Fitting a helical minibinder to a DUF2069 protein

A histidine sits amid the largely hydrophobic helices of this site on a DUF2069 domain-containing protein from Vibrionaceae, with acidic loops at one end.

Target: MPNSHAIDMAPTTKLWLRTAQIGHFALLAWVLLWHSVISPAAEINPWFLTIAWSVPLLFPIKGLLAQKPYTFAWANFILLLYFLHSLTLVYVDEGERALAIIELLITSITFISNTLYSRLRGRELGLKLKKLSEYKHEEEQRFGS

Starting binder: EDFKELIFYYFLFLMFLDFYVKSKRLKKRYKKKIKKAGKGEKKKLKKELKKKLAILKILHKIFEEFFLKLFEA

A model of the two together, with the target as the first chain:
């Protein structure tokens, strides 16, 4: 589906958009696969743990698909949970260390991509608002004087 | 606002759940290792468990405090 042409998106910004979207859904898929199939928990109901870790990643999906830069920024807040999960396992759990390293990599790539997209797209949208303000000023001069 | 508070408490719950599951797993694994170990190894394994639980606790506290600061801002 073509994006609206209201605001052009630079190729670099689009790259980080795609990377961030892929990373987020890859993390969701990894979380589902990890806790339900690869290494289901023995200490608690595996379905409960699977759902518990999956739900936070669902919150930003609508905004991510709508390409809203603000959504990518606050999605990084959610990713802190997955940094906590992966980092603690890397340090303390030899049995799931490989799984934790994969999660840490996906989370890190997504975090960087979210940050870059939100900053670059936020700047592009800021330039549009500036141009609209200039246009409104020109219309005011034409009609007012 | 109600939705924001719900998310905040869900995150705190998830951090606690993570700590609980990992602590229980560590204790269970080391209990098995200690049971199989000779006398000299038992003391080493108990010290190792205590160290790993302390690291886990410290990491969770750091993230919890960082999260609380970000949410309050």
């Amino acid at each position: 589906m073509p994006n609206s042409h209201a605001i052009d998106m630079a190729p670099t910004t689009k790259l980080w958009l795609r990377t961030a979207q892929i990373g987020h859904f890859a993390l969701l898929a990894w979380v589902l696969l990890w806790h339900s199939v690869i290494s289901p928990a023995a200490e608690i109901n595996p379905w409960f743990l699977t759902i518990a870790w999956s739900v936070p990643l669902l919150f930003p999906i609508k905004g991510l698909l709508a390409q809203k830069p603000y959504t990518f920024a606050w999605a990084n807040f959610i990713l802190l949970l997955y940094f906590l999960h992966s980092l603690t396992l890397v340090y303390v759990d030899e049995g799931e260390r490989a799984l934790a390293i994969i999660e840490l990599l996906i989370t890190s790539i997504t975090f960087i991509s979210n940050t870059l997209y939100s900053r670059l797209r936020g700047r592009e949208l800021g330039l549009k608002l500036k141009k609209l303000s200039e246009y409104k000023h020109e219309e005011e001069q034409r009609f007012g004087s | 606002e109600d939705f924001k508070e719900l998310i905040f408490y869900y995150f705190l719950f998830l951090m606690f759940l993570d700590f609980y599951v990992k602590s229980k797993r560590l204790k269970k694994r080391y209990k098995k290792k200690i049971k199989k170990a000779g006398k000299g190894e038992k003391k080493k394994l108990k010290k190792e468990l205590k160290k790993k639980l302390a690291i886990l606790k410290i990491l969770h506290k750091i993230f919890e405090e960082f999260f609380l600061k970000l949410f309050e801002a």

The binder's first helix runs from the target's Phe59, past Trp53 and that histidine, His85, to the acidic Glu43, Asp93 and Glu96. Its second follows the target helix bearing Phe77, Leu84 and Thr88. All structures and binding effects here are computed, and none has been tested experimentally. Every swap is in the binder, and each mutant is built on and compared with the running best.

Mutant 1. F11Y replaces a ring lying against the target's Phe77, Ile78 and Leu81, and R29I removes a salt bridge to its Asp93. The pair is computed to be neutral, so the starting design stays. Tyr11 hydrogen-bonds to the Phe77 backbone but leaves Ile78, while Ile29 only grazes target Glu94. Gains and losses may cancel.

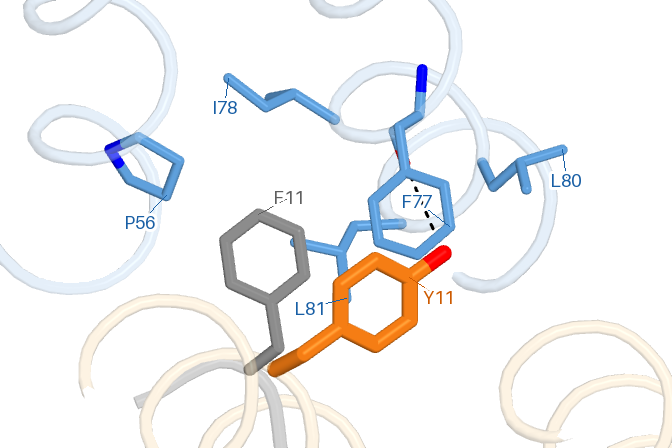
F11Y near target Phe77, Ile78 and Leu81, with the old side chain gray, the new one orange and the target blue. The close-ups each come from a single predicted structure, whose polar contacts are dashed; the text follows the consensus of the predictions, so the two can differ.

Mutant 2. L14E alters a leucine touching the target's Ala52, Trp53 and Pro56. K22I replaces a lysine that meets its Leu89 and hydrogen-bonds to Thr88 and the His85 backbone. Predicted binding hardly moves, and neither swap is kept. Glu14 touches Ala52 and Leu81, and Ile22 rests on Thr88 and Leu89. A carboxylate in such greasy surroundings should be costly, so the isoleucine may be compensating.

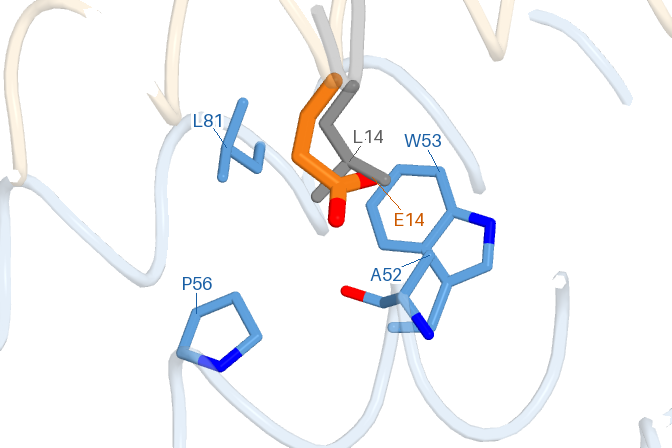
L14E with target Ala52, Trp53, Pro56 and Leu81.

Mutant 3. F13Y and F71W enlarge rings that contact the target's Phe48 and Phe77, respectively. The computed effect is negligible, and both are dropped. Each new ring keeps the same partner, so the added bulk apparently finds nothing more to grip.

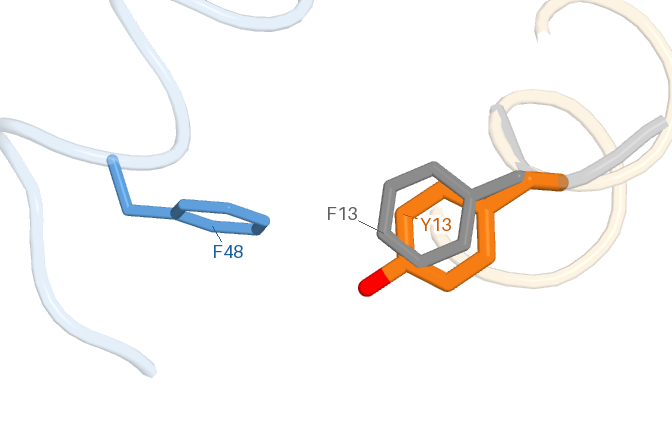
F13Y beside target Phe48.

Mutant 4. L14M revisits the leucine on the target's Ala52, Trp53 and Pro56, while K28R changes a lysine with no lasting partner. This combination is computed to be favorable and becomes the running best. Met14 keeps Ala52 and Trp53 and trades Pro56 for Leu81, and Arg28 forms a salt bridge with target Glu43. A flexible nonpolar chain spanning target helices and a new charge pair could each help.

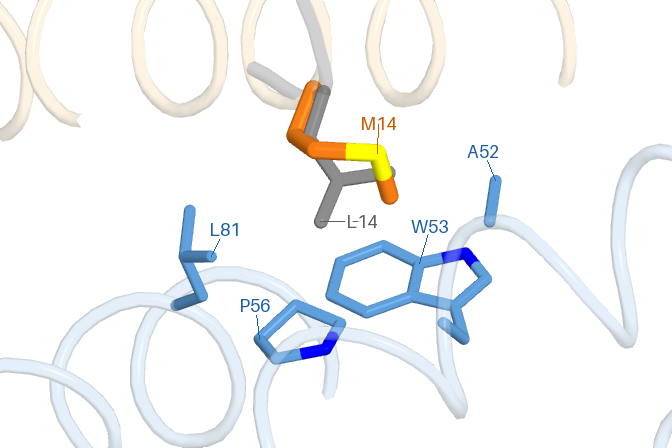
L14M among target Ala52, Trp53, Pro56 and Leu81.

Mutant 5. L17H replaces a leucine against the target's Phe48 and Leu49, and R29H replaces the arginine paired with its Asp93. The result is computed to be unfavorable, and the mutant is set aside. His17 retains only Phe48, and His29 has no stable partner. Since losing that salt bridge was tolerated in mutant 1, a polar ring on the hydrophobic patch is the likelier cause.

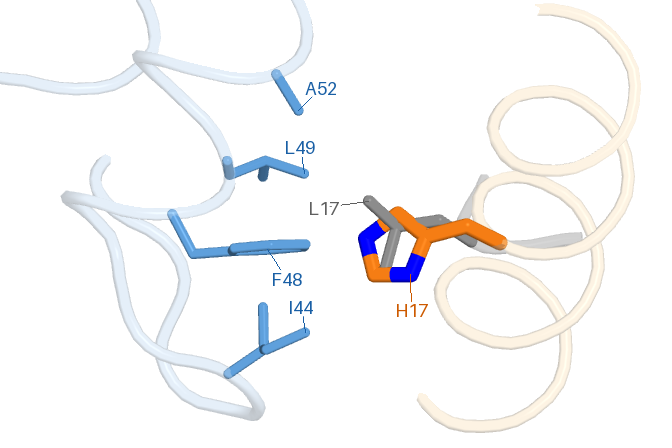
L17H near target Ile44, Phe48, Leu49 and Ala52.

Mutant 6. K22Y changes the lysine at the target's His85, Thr88 and Leu89, and L26K changes a leucine on its Val92. Together they are computed to be unfavorable and go no further. Tyr22 hydrogen-bonds to His85 and Lys26 to the Val92 backbone, yet binder Val21, Ile55 and Leu59 lose their hold on target Leu49, Val92 and Tyr91. The new bonds may not repay that lost packing.

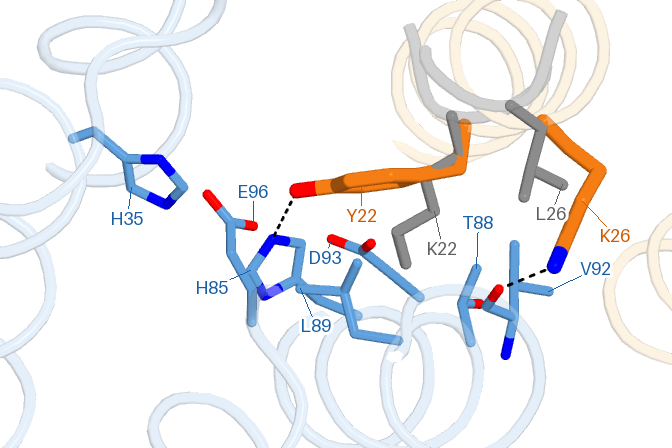
K22Y and L26K with target His85, Thr88, Leu89 and Val92.

Mutant 7. K22I again replaces the lysine bonded to the target's His85 and Thr88, now with L59I at a leucine touching its Thr88 and Tyr91. The calculation is favorable, and both swaps join the running best. Ile22 lies on Thr88 and Leu89, Ile59 keeps Tyr91, and binder Asp18 now meets His85. Nonpolar cover may suit this patch better than a partly buried charge, though neither swap is tested alone.

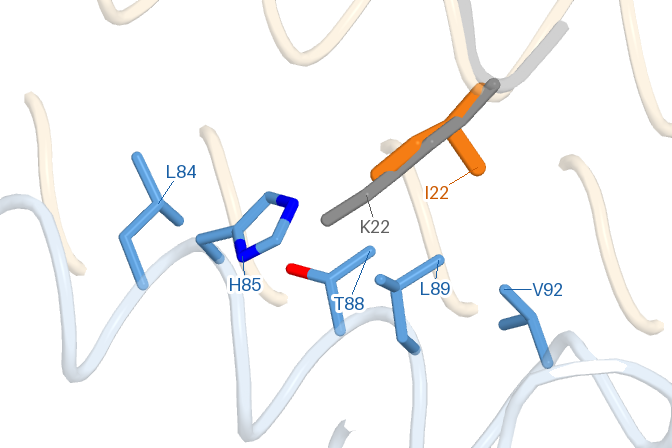
K22I near target His85, Thr88 and Leu89.

Mutant 8. I22T shrinks the isoleucine on the target's Thr88 and Leu89, and H60W enlarges a histidine against its Leu84 and Thr88. This mutant is computed to be strongly unfavorable and is discarded. Thr22 keeps only Leu89, Trp60 finds no consistent contact, and binder Arg25 loses its salt bridges to target Glu43 and Glu96. Both swaps withdraw from Thr88, which may loosen the middle of the interface.

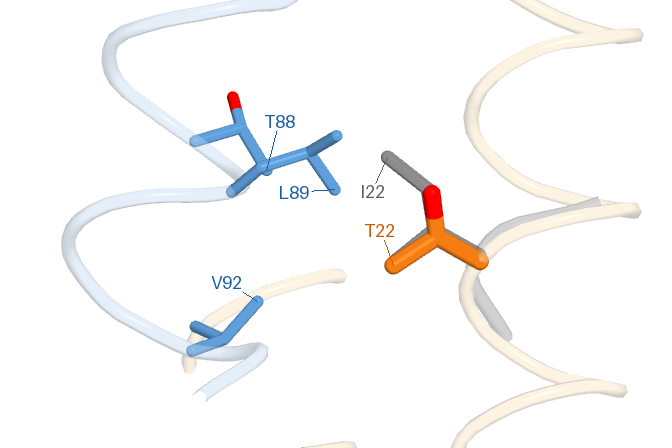
I22T beside target Thr88, Leu89 and Val92.

Mutant 9. F11A removes the ring on the target's Phe77, Ile78 and Leu81, while L56T replaces a leucine that only brushes its Thr88 and Val92. The change is computed to be favorable, giving a new running best. Ala11 touches just Leu81, and Thr56 settles against Thr88. Smaller side chains may let the helices seat more comfortably, but the contacts do not clearly explain the gain.

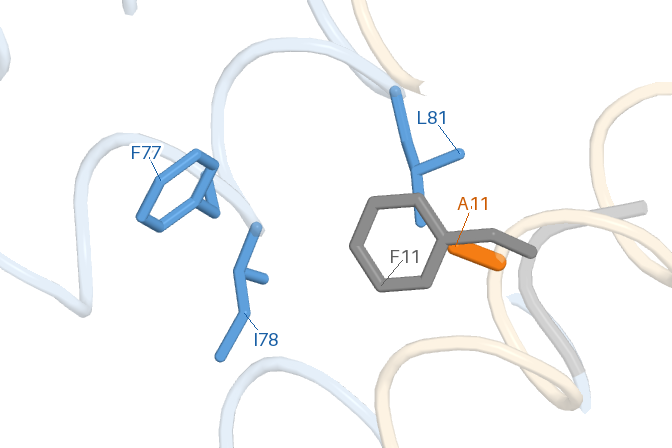
F11A with target Phe77, Ile78 and Leu81.

Mutant 10. Y10W replaces a tyrosine that lies along the target's Ala52, Val55 and Pro56 and hydrogen-bonds to the Ala52 backbone. K52V removes a lysine that salt-bridges to target Glu94 and bonds to the Val92 backbone. The computed outcome is unfavorable, so neither is carried forward. Trp10 preserves the tyrosine's contacts, whereas Val52 keeps only nonpolar contact with Val92. The lysine's lost polar links are the more visible explanation.

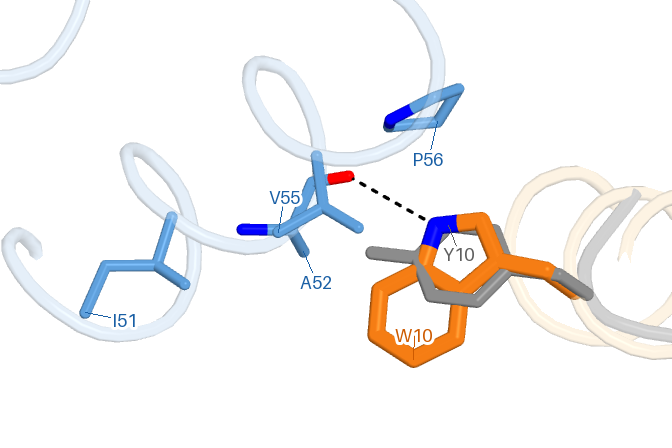
Y10W against target Ala52, Val55 and Pro56.

Mutant 11. I7L reshapes a residue touching the target's Phe59 and Trp74, and K32E reverses a charge with no regular target contact. Modelled binding is essentially unchanged, as is the running best. Leu7 exchanges Phe59 for target Ile78, plausibly an even trade, and Glu32 stays unengaged.

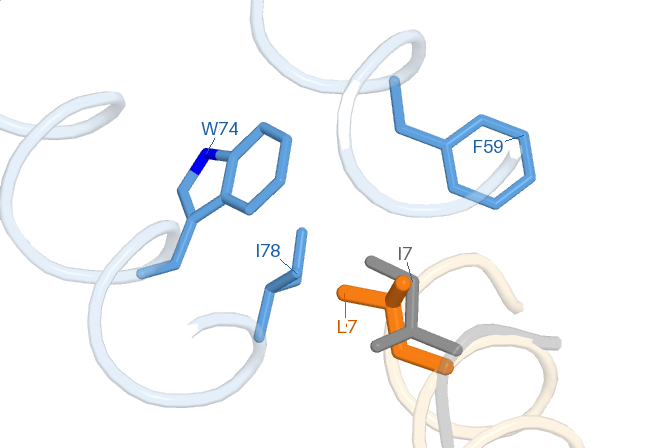
I7L near target Phe59, Trp74 and Ile78.

Mutant 12. I7L, at the target's Phe59 and Trp74, is now paired with F19Y, at a ring off the interface. This is computed to be neutral and is not retained. Leu7 reaches Phe59, Trp74 and Ile78, while Tyr19 remains free of the target. Either aliphatic shape seems adequate at position 7.

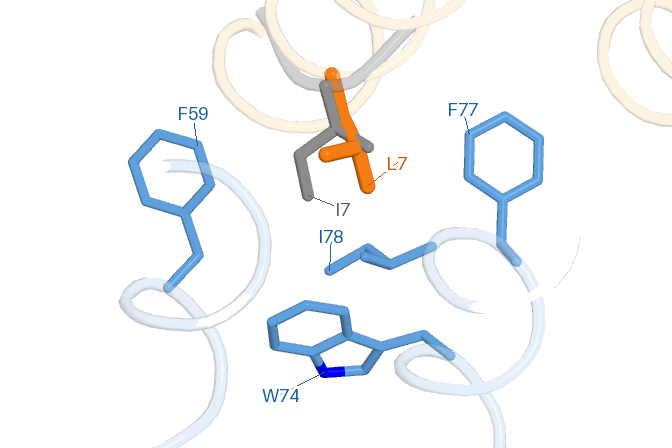
I7L with target Phe59, Trp74, Phe77 and Ile78.

Mutant 13. D18N neutralizes an aspartate against the target's Trp53 and His85, and R25Q removes salt bridges to its Glu43, Asp93 and Glu96. The prediction shows no real difference, and the running best stands. Asn18 keeps the same neighbors, and Gln25 hydrogen-bonds to Asp93 and Glu96. Neutral bonds can apparently substitute for charge pairs at this rim.

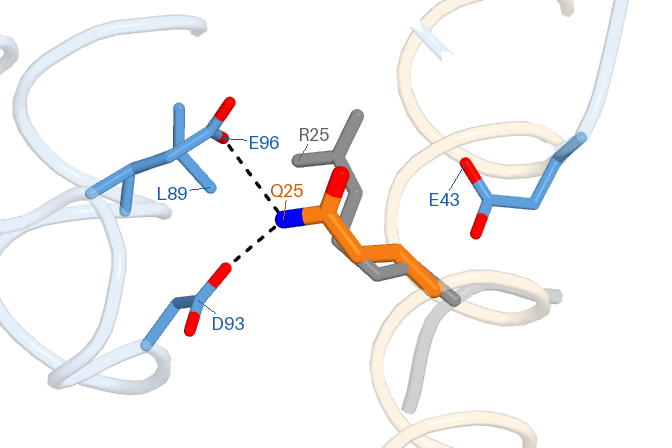
R25Q facing target Glu43, Asp93 and Glu96.

Mutant 14. K24F changes a lysine beside the target's Glu43, and R25Q again replaces the arginine bridging the acidic loops. The two are computed to be neutral and are left behind. Phe24 still touches Glu43, and Gln25 repeats its hydrogen bonds, suggesting that neither position needs a positive charge.

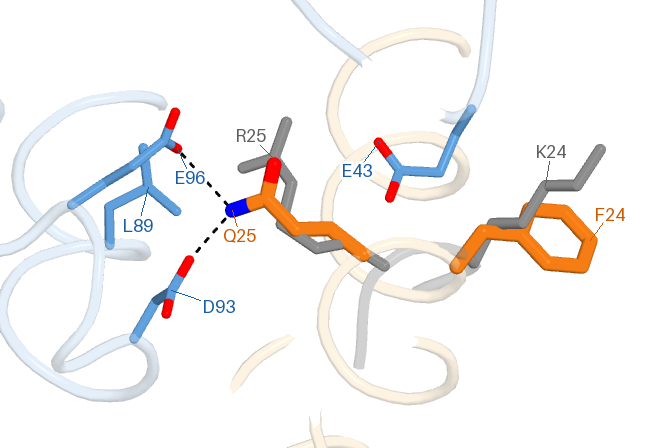
R25Q and K24F near target Glu43, Asp93 and Glu96.

Mutant 15. D18E lengthens the aspartate at the target's Trp53 and His85, while K24Y replaces the lysine by its Glu43. The effect is computed to be sharply unfavorable, and both are rejected. Glu18 extends to target Leu84 and the His85 backbone, Tyr24 stays on Glu43, and binder Leu17 loses target Leu49. A ring at 24 was tolerated in mutant 14, so suspicion falls on a carboxylate pushed deeper into hydrophobic surroundings.

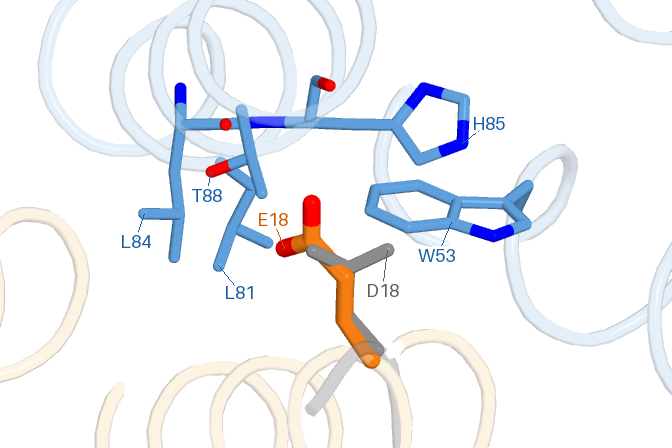
D18E among target Trp53, Leu81, Leu84 and His85.

Mutant 16. H60R replaces the histidine on the target's Leu84 and Thr88, and F63K replaces a ring covering its Phe83, Leu84 and Leu87. A large unfavorable change is computed, and the running best is kept. Arg60 disengages, Lys63 hydrogen-bonds to Thr88 but leaves Phe83 and Leu87, and binder Ile22 and Thr56 lose Thr88. Charges probably sit poorly on this nonpolar face.

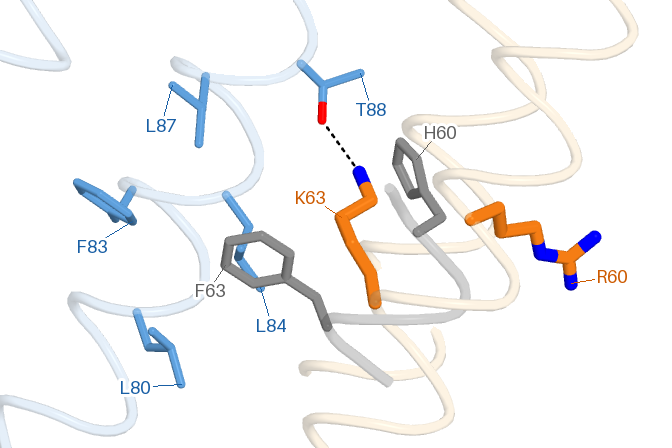
F63K and H60R with target Phe83, Leu84, Leu87 and Thr88.

Mutant 17. F13I removes the ring on the target's Phe48, and F71M replaces one that by now has no persistent contact. The computed result is neutral, and neither is adopted. Ile13 loses Phe48, and Met71 just skims target Phe77. As in mutant 3, both positions look peripheral.

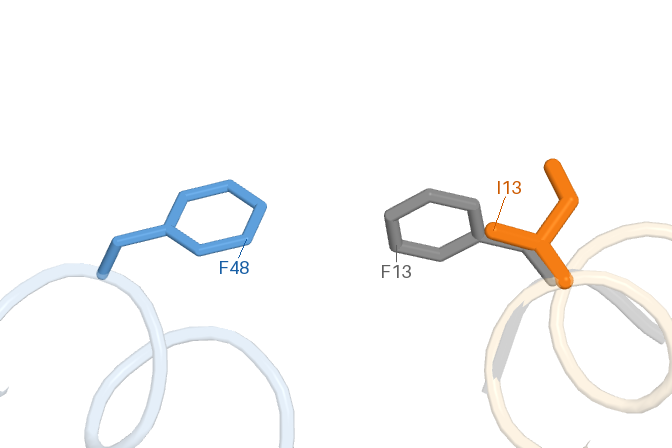
F13I beside target Phe48.

The overall best is mutant 9, carrying F11A, L14M, K22I, K28R, L56T and L59I. It is computed to be far more favorable than the start, with a confidently modelled interface.

Final binder: EDFKELIFYYALFMMFLDFYVISKRLKRRYKKKIKKAGKGEKKKLKKELKKKLAITKIIHKIFEEFFLKLFEA

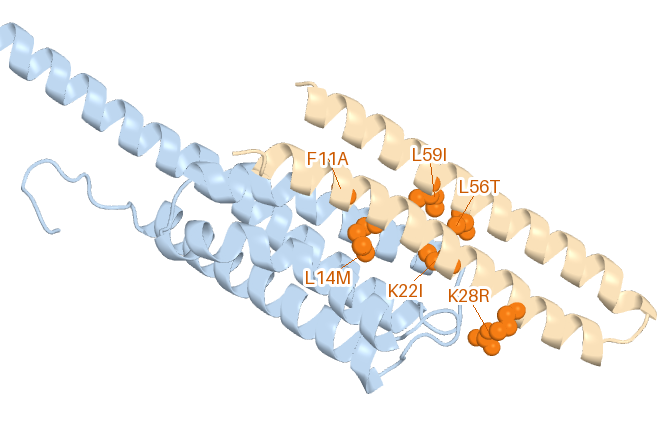
The final complex, with the target pale blue, the binder pale orange and side chains that differ from the start as orange spheres.

The predictions favor a close, mostly nonpolar fit with polar links at the rim, although paired swaps leave individual contributions uncertain. On the binder's first helix, that means Tyr10 along target Ala52, a small residue at 11, methionine at 14 between target Trp53 and Leu81, leucine at 17 on target Phe48 and Leu49, and a short aspartate or asparagine at 18.

Around the target's Leu84 and Thr88, they favor binder Ile22, Thr56, His60 and Phe63, with Ile59 on target Tyr91. At the acidic loops, binder Arg28 and Lys52 pair with target Glu43 and Glu94, while position 25 accepts arginine or glutamine. Binder positions 7, 13 and 71 appear forgiving. The changes to avoid are a longer acid at 18, bulk or charge at 60, charge at 63, a polar ring at 17, and new hydrogen bonds that come at the expense of packing.